The target is a BolA family transcriptional regulator from Gammaproteobacteria.

Target sequence: MSIQQSINASLKESFNPTELIIKNQSHLHKNHDEYRENSHFSVTIVSKCFEGISRINRHKMVYNSLRALLKKNIHALKIKAMTPQEYS

Starting nanobody binder, numbered sequentially along the chain: QVQLQESGGGLVQAGGSLTLSCAVSGLTDSLSTMGWFRQAPGKEREFVAAINWVLGTTYYTDSVKGRFTISRDNAKNTVFLQMNSLKPEDTAVYYCAATSDMLINGPDNPDDYDYWGQGTQVTVSS

Modelled complex:
């Protein structure tokens, strides 16, 4: 299972999202001495789980769901966590 | 839009201290990581320190560890860089930078930062 497939599975299980868009953006970040695939991801996630939750706490919830994956190779995670009302 | 304004630069003797501030305005709710970079004349911009606003995790380049401390003030949307035991090689223009990305395993790449201040000069005389 790829890192991106693992992110997708974890977020679906944790948040039952109405929308989940994951983009691998690693190719945009080549200034390091070592190029690494699967280093930069953008996640847009829409879930009722975020209702009444601040942006900071939504980001913590998403981070905690992905904690084991983030320890391996993920350098950066852009998170856009919204409620269904915010997305519409 | 996010706007960053540095302050606190100046001239200081070697061994002295300065505190830099970065005031953040605009749509600050989108930010996750803030950092400090510096650029000496004729050199590339280099990483100094970063803080993840979400997790509170701090990062430092090796040459400043133990001398510099990055911190933030949630109430004022301000990030600070406390610089102690300053050396002539710390002389540079210091830039505040910010991004919406959670930079987890290496906040040292300037290409990962979306917003930049105009810089503040720090000069350390021997």
């Amino acid at each position: 299972m790829s890192i991106q497939q693992s992110i997708n599975a974890s977020l679906k299980e944790s948040f039952n999202p109405t929308e989940l868009i994951i983009k691998n953006q690693s190719h945009l970040h080549k200034n390091h001495d070592e190029y690494r695939e699967n280093s930069h991801f953008s996640v847009t996630i829409v879930s009722k789980c975020f209702e009444g939750i601040s942006r900071i706490n939504r980001h913590k919830m998403v981070y905690n769901s992905l904690r084991a994956l983030l320890k391996k190779n993920i350098h950066a995670l852009k998170i856009k966590a919204m409620t269904p009302q915010e997305y519409s | 839009q996010v706007q960053l304004q540095e302050s606190g630069g100046g001239l200081v003797q070697a061994g002295g201290s300065l505190t830099l501030s970065c005031a953040v305005s605009g749509l600050t709710d989108s930010l996750s990581t803030m950092g400090w970079f510096r650029q000496a004349p004729g050199k590339e911009r280099e990483f100094v320190a970063a803080i993840n606003w979400v997790l509170g995790t701090t990062y430092y380049t090796d040459s400043v560890k133990g001398r510099f401390t990055i911190s933030r003030d949630n109430a004022k949307n301000t990030v600070f860089l406390q610089m102690n035991s300053l050396k002539p090689e710390d002389t540079a223009v210091y830039y505040c930078a910010a991004t919406s990305d959670m930079l987890i395993n290496g906040p040292d790449n300037p290409d990962d930062y979306d917003y930049w201040g105009q810089g503040t000069q720090v000069t350390v005389s021997s």

All structures and binding changes described here were computed, not observed in experiments.

## Mutant 1

Asp29Asn + Leu31Ile + Asn109Ser left predicted binding essentially unchanged from the starting design, which remained the reference. In CDR1, positions 29 and 31 still hydrogen-bonded to target Arg55 through their backbones, which need no particular side chain. In CDR3, Ser109 reproduced the asparagine's hydrogen bond and packing with target His32.

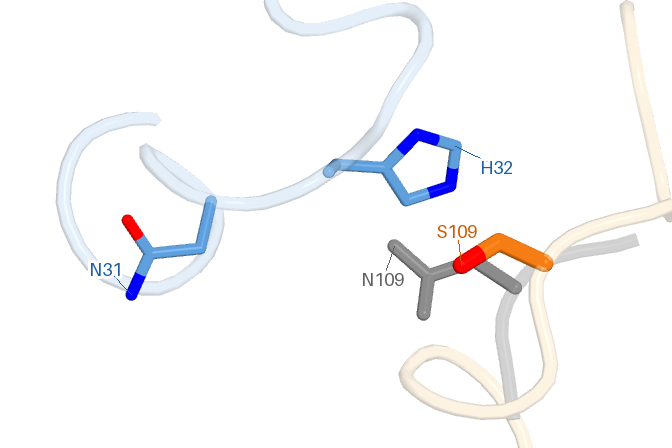
Asn109Ser beside target Asn31 and His32, with the old side chain gray, the new one orange and target residues blue. The close-ups each come from a single predicted structure, whose polar contacts are dashed; the text counts only contacts that most of the models share.

## Mutant 2

Thr33Ser + Ser100Glu was expected to enhance affinity and became the reference. Position 33 made no lasting contact either way. Ser100 had only grazed target Lys78, whereas Glu100 formed a salt bridge with the helical Arg55, plausibly driving the gain.

The pose also shifted. Binder Ser32 hydrogen-bonded to target His59, and binder Asp101 paired with target Lys80. CDR3 changed register along the target strand: the backbone of Met102 moved from target Leu77 to Ile79, and that of Ile104 from target His75 to Leu77.

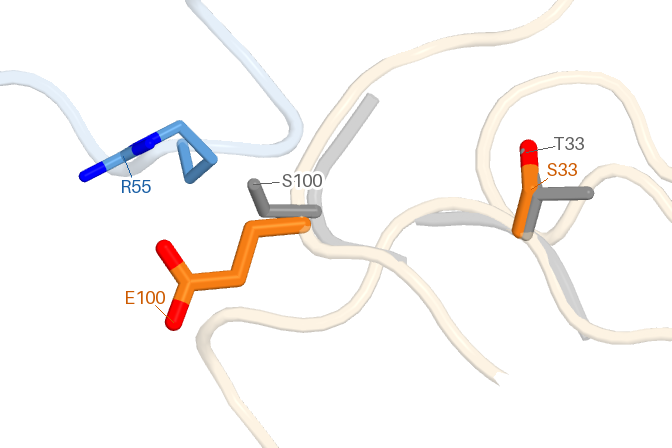
Thr33Ser + Ser100Glu with target Arg55, the old binder laid onto the new pose.

## Mutant 3

Predicted affinity was lower for Thr28Ile + Ile104Phe. Neither residue at 28 held a contact. Phe104 kept the isoleucine's hydrophobic partners, target Tyr63, Leu70 and Leu77, and added Ala76, but its backbone returned to target His75. CDR3 had slipped into its starting register, and binder Ser32 lost target His59.

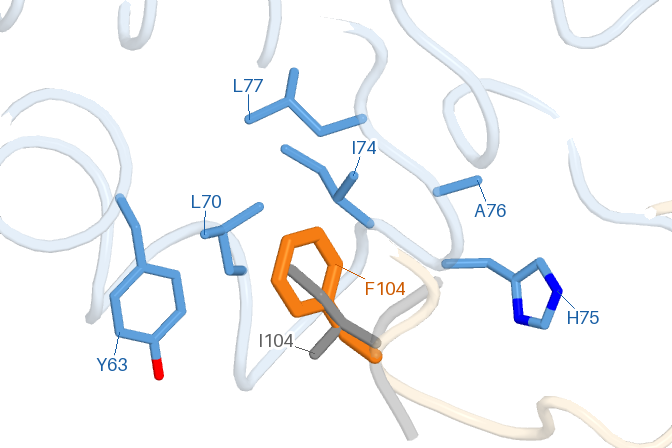
Ile104Phe among target Tyr63, Leu70, His75 and Leu77, the old binder laid onto the new pose.

## Mutant 4

Glu100Ser + Asp101Glu + Asp108Glu reduced predicted binding. Ser100 gave up the salt bridge to target Arg55. Glu101 kept its charge but lay against target Ala76 instead of Lys78 and Lys80, while position 108 lost only faint contacts. The starting register returned, suggesting that the charge pairs had helped hold CDR3 in place.

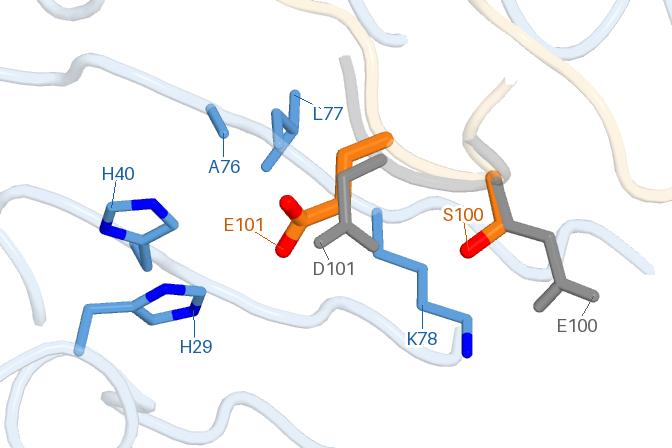
Glu100Ser + Asp101Glu near target Ala76, Leu77 and Lys78, the old binder laid onto the new pose.

## Mutant 5

With Leu31Gly + Gly106Ile + Asp108Glu, predicted affinity fell. Positions 31 and 108 lost marginal contacts, and Ile106 gained a backbone hydrogen bond to target His75. CDR3 slipped back again, and binder Asp101 left target Lys80. Adding or removing a glycine changes a loop's flexibility, which may have disturbed the pose.

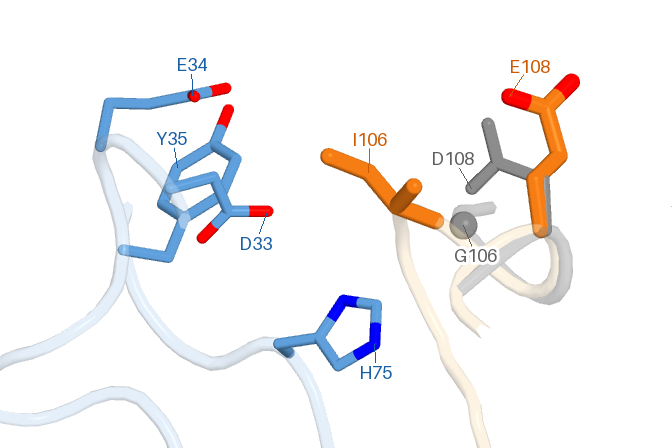
Gly106Ile + Asp108Glu near target Asp33, Glu34, Tyr35 and His75, the old binder laid onto the new pose.

## Mutant 6

Ser32His + Val54Gln + Leu55Trp was expected to reduce affinity sharply, and no reliable complex could be modelled. In the reference, Ser32 hydrogen-bonded to target His59, while in CDR2 Val54 rested on target Ile56, His59 and Lys60, and Leu55 on Tyr63. Every replacement was larger, so crowding against this helix is a plausible cause.

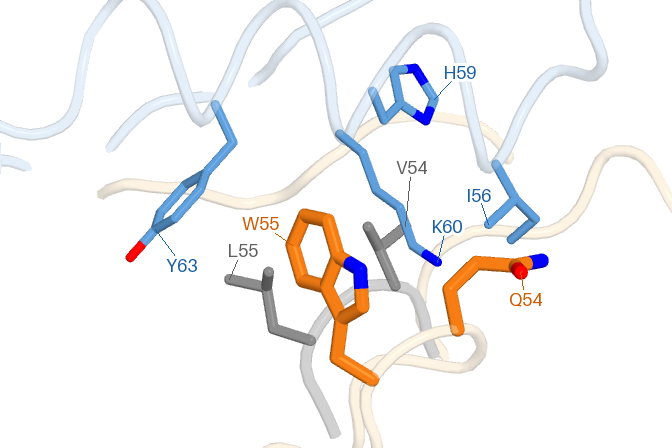
Val54Gln + Leu55Trp laid onto the reference pose, with target Ile56, His59, Lys60 and Tyr63.

## Mutant 7

Predicted binding was reduced by Ile104Leu + Asp108Ile + Asp112Asn. Leu104 still touched target Tyr63 and Leu70 but lost Leu77 as the register reverted, and Ile108 found no partner. Neutral Asn112 traded the aspartate's salt bridge with target Lys78 for hydrogen bonds to His29 and His40, perhaps releasing an anchor for the loop.

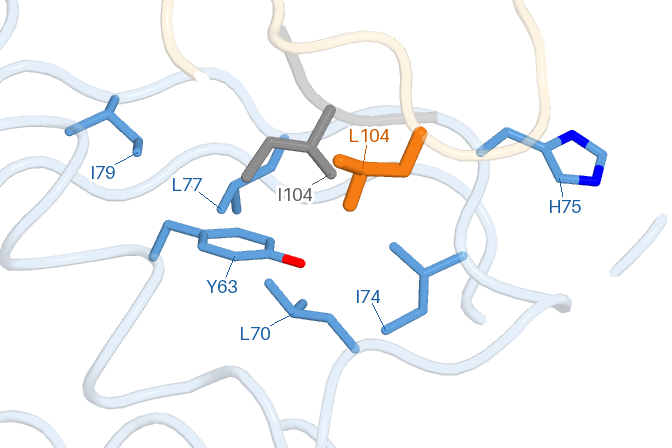
Ile104Leu with target Tyr63, Leu70, His75 and Leu77.

## Mutant 8

Ser32Asp + Glu100Lys + Asp101Glu made little difference to predicted affinity and was not kept. Lys100 lost target Arg55, Glu101 left the target lysines for Ala76, and the register reverted. However, Asp32 preserved the hydrogen bond to target His59 and added a salt bridge with Arg55. Supplying that arginine with an acid from CDR1 may have offset the losses.

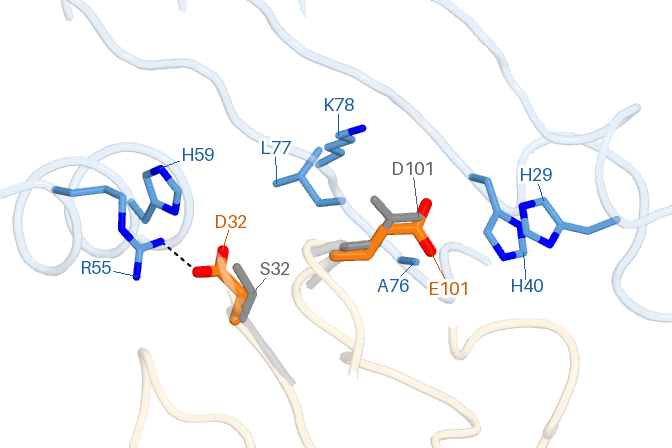
Ser32Asp + Asp101Glu with target Arg55, His59, Ala76 and Lys78, the old binder laid onto the new pose.

## Mutant 9

For Ile104Phe + Pro107Ala, predicted binding was about unchanged, so the reference stood. Position 107 stayed out of contact. Phe104 lay against target Tyr63 and Leu70, losing its packing on Leu77 but keeping the backbone bond to it. The ring could evidently fit, so its size alone does not explain mutant 3.

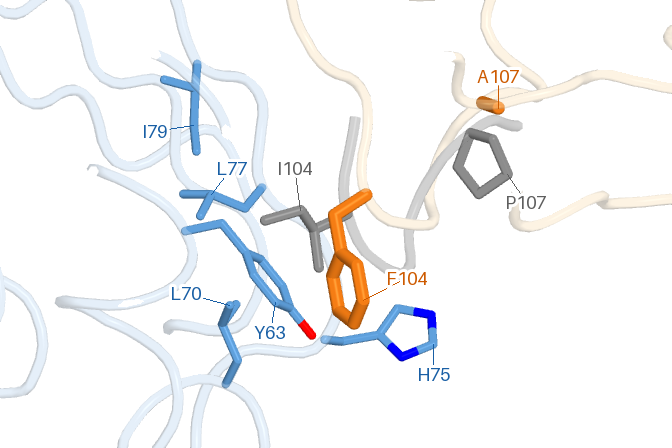
Ile104Phe + Pro107Ala with target Tyr63, Leu70, Leu77 and Ile79.

## Mutant 10

Predicted affinity was far lower with Met102Arg + Ile104Met, which yielded no trustworthy pose. Met102 had sat between target His59 on the helix and Ile79 on the strand, and Ile104 against target Tyr63, Leu70 and Leu77. Placing a charge in this largely nonpolar groove was probably costly, although Met104 may have contributed.

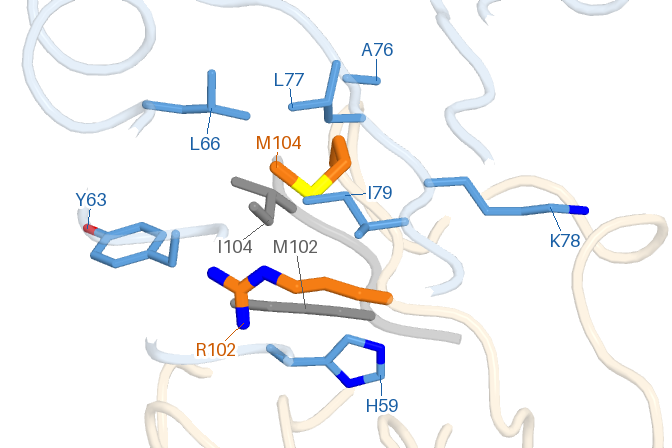
Met102Arg + Ile104Met laid onto the reference pose, with target His59, Tyr63, Leu77 and Ile79.

## Mutant 11

Glu100Asp + Asp108Thr was expected to reduce affinity. The shorter Asp100 paired with target Lys78 instead of Arg55, and Thr108 made no stable contact. In the shifted pose, binder Asp101 lost target Lys80 and binder Met102 lost its backbone bond to target Ile79. Glutamate's extra reach seemed to matter alongside its charge.

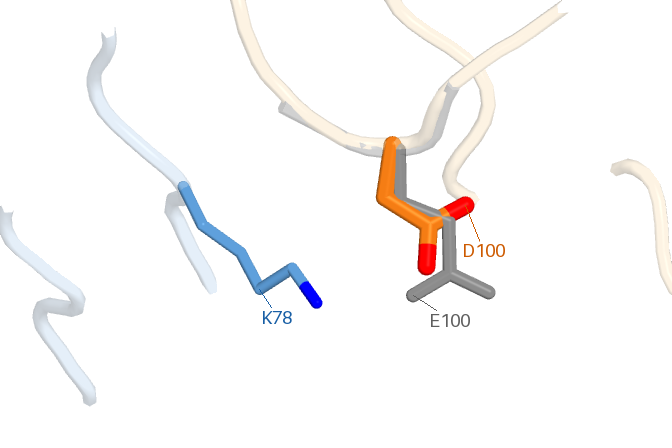
Glu100Asp with target Lys78, the old binder laid onto the new pose.

## Mutant 12

Leu55Pro + Asn105Lys + Asp108Glu greatly improved predicted binding and became the reference. Pro55 kept the leucine's contact with target Tyr63 and may have stiffened CDR2. Whereas Asn105 had only brushed target His75 and Ala76, Lys105 hydrogen-bonded to the backbone of Leu70 and Ile74, where a helix gives way to a loop. Glu108 had no steady partner.

Binder Val54 lost target Ile56, but binder Asp29 and Ser30 engaged target Arg55 through a salt bridge and a backbone hydrogen bond, respectively. The gain cannot be assigned to one substitution.

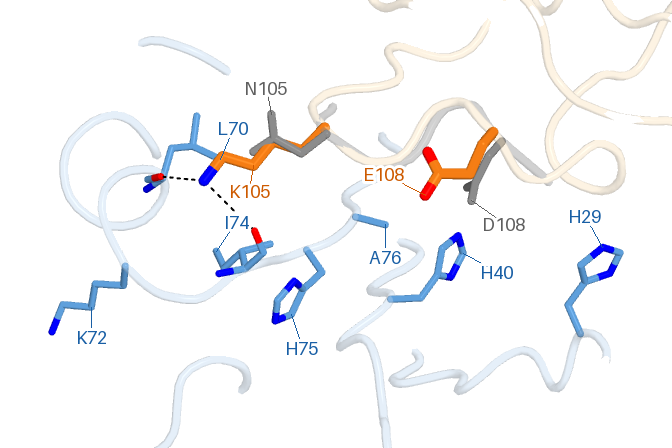
Asn105Lys + Asp108Glu with target His40, Leu70, Ile74 and His75.

## Mutant 13

Asp101Glu + Met102Phe lowered predicted affinity severely and left no credible pose. In the new reference, Asp101 formed salt bridges with target Lys78 and Lys80, and Met102 nestled among target His59, Val62, Tyr63 and Ile79. Enlarging these neighbors together may have spoiled the fit along the strand.

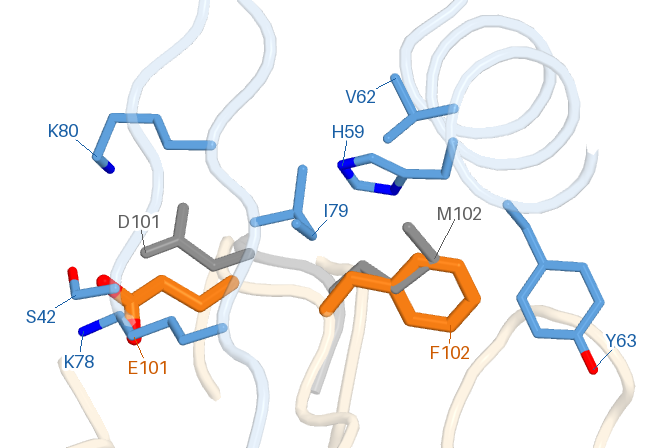
Asp101Glu + Met102Phe laid onto the reference pose, with target His59, Val62, Tyr63, Lys78, Ile79 and Lys80.

## Mutant 14

Predicted binding was much reduced for Pro55Leu + Glu100Ser, which restored two starting residues. Leu55 touched target Tyr63 as proline had, but Ser100 lost the glutamate's packing against target Arg55. Binder Val54 also lost target Tyr63, and binder Met102 lost target Val62. Lys105 and Glu108 were therefore not enough to sustain the predicted gain.

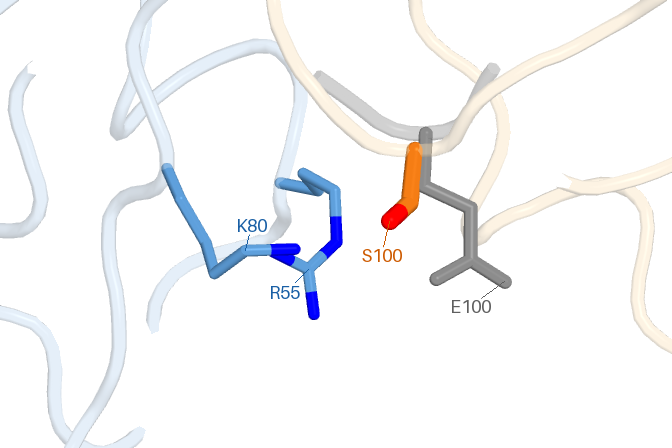
Glu100Ser with target Arg55 and Lys80.

## Mutant 15

Glu100Lys + Met102Phe + Lys105Gly was expected to reduce affinity greatly. Phe102 kept all the methionine's partners. Lys100 still lay against target Arg55, but now with like charges adjacent and without mutant 8's Asp32. Gly105 lost the hydrogen bonds to the backbone of target Leu70 and Ile74. Repulsion and this lost anchor could each have contributed.

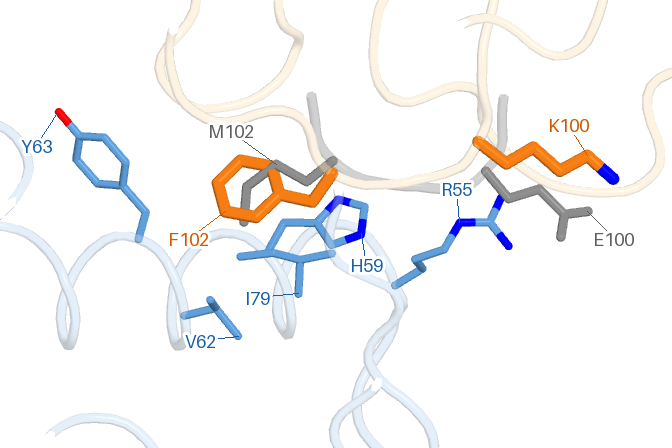
Glu100Lys + Met102Phe with target Arg55, His59, Val62, Tyr63 and Ile79.

## Mutant 16

A large drop in predicted affinity followed Ser30Thr + Met102Ile. Thr30 lost the serine's contacts with target Arg55 and Ile56. Ile102 no longer packed in the groove, and its backbone bonded to target Leu77 instead of Ile79. A shorter, branched side chain probably could not match methionine's reach toward the helix.

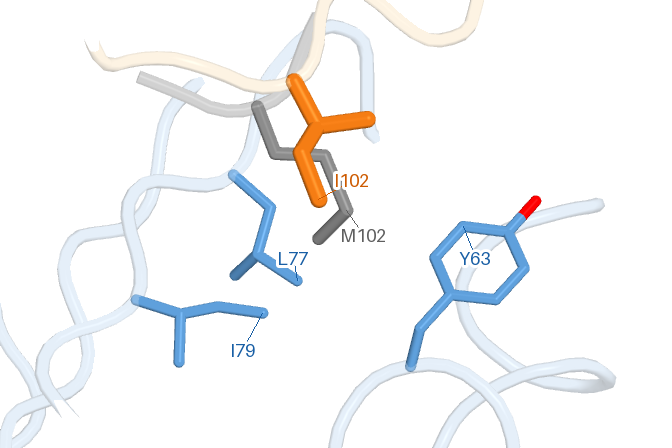
Met102Ile with target Tyr63, Leu77 and Ile79, the old binder laid onto the new pose.

## Mutant 17

With Leu31Ile + Asp101Met + Asp111Leu, predicted affinity was lower. Ile31 gained a backbone hydrogen bond to target Arg55, and Leu111 reached target His32. Uncharged Met101, however, left target Lys78 and Lys80 for His29, His40 and Ala76. The pose shifted and binder Asp29 lost its salt bridge to target Arg55, losses that the new contacts apparently could not offset.

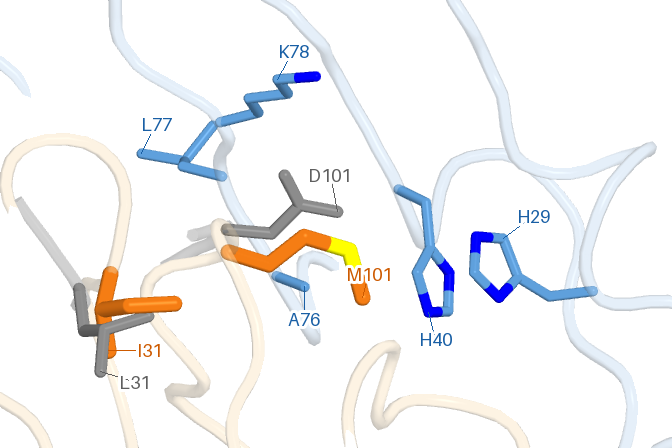
Leu31Ile + Asp101Met with target His29, His40, Ala76 and Lys78, the old binder laid onto the new pose.

## Mutant 18

Asp101Thr + Lys105Arg + Asn109Gln strongly reduced predicted binding. Arg105 bonded to the backbone of target Leu70, Lys71 and His75, and Gln109 leaned on target His32. Yet Thr101 could not form salt bridges with the target lysines, and in the shifted pose binder Asp29 lost its own with target Arg55. Added peripheral contacts again seemed a poor exchange for charge pairs.

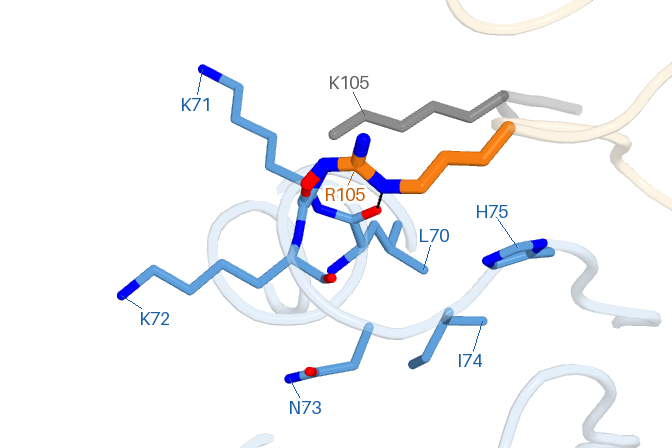
Lys105Arg with target Leu70, Lys71, Lys72 and His75, the old binder laid onto the new pose.

## Mutant 19

Predicted affinity was far lower for Asp29Glu + Leu31Met + Met102Gln. Glu29 kept the salt bridge with target Arg55, and Met31 grazed target Ile56 as leucine had. Gln102 retained its backbone bond to target Ile79 and hydrogen-bonded to the backbone of His59, but lost packing against Val62, Tyr63 and Ile79. A polar amide in this nonpolar groove is the likeliest cause.

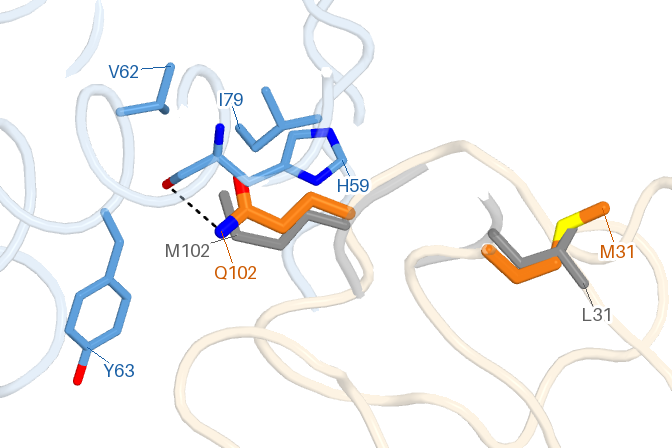
Leu31Met + Met102Gln with target His59, Val62, Tyr63 and Ile79.

## What the target wants

Mutant 12 was the best design overall, with a confidently modelled interface and much higher predicted affinity than the start. It carried Thr33Ser + Leu55Pro + Ser100Glu + Asn105Lys + Asp108Glu.

Final sequence: QVQLQESGGGLVQAGGSLTLSCAVSGLTDSLSSMGWFRQAPGKEREFVAAINWVPGTTYYTDSVKGRFTISRDNAKNTVFLQMNSLKPEDTAVYYCAATEDMLIKGPENPDDYDYWGQGTQVTVSS

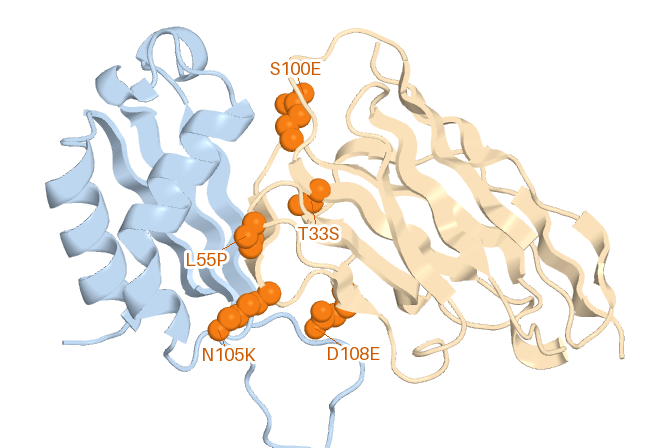
The final complex, with the target pale blue, the binder pale orange and side chains that differ from the start as orange spheres.

The predictions favor a CDR3 that pairs with the target strand, binder Met102 opposite target Ile79 and binder Ile104 opposite target Leu77. Position 102 suits a long, flexible, nonpolar side chain reaching target His59, Val62 and Tyr63. Position 104 suits a hydrophobe against target Tyr63 and Leu70, with phenylalanine tolerated in one mutant.

Around this core, they favor acids facing the target's positive charges: binder Asp29 and Glu100 at Arg55, and binder Asp101 and Asp112 at Lys78, with Asp101 also reaching Lys80. At the edges, they favor compact binder residues against the helix (Ser32, Val54 and Pro55) and binder Lys105 reaching the backbone of target Leu70 and Ile74.

Although every substitution was tested alongside others, the predictions argue against polar, branched or aromatic replacements at binder position 102, lengthening or neutralizing Asp101, enlarging several helix-facing residues at once, and leaving target Arg55 without an acidic partner.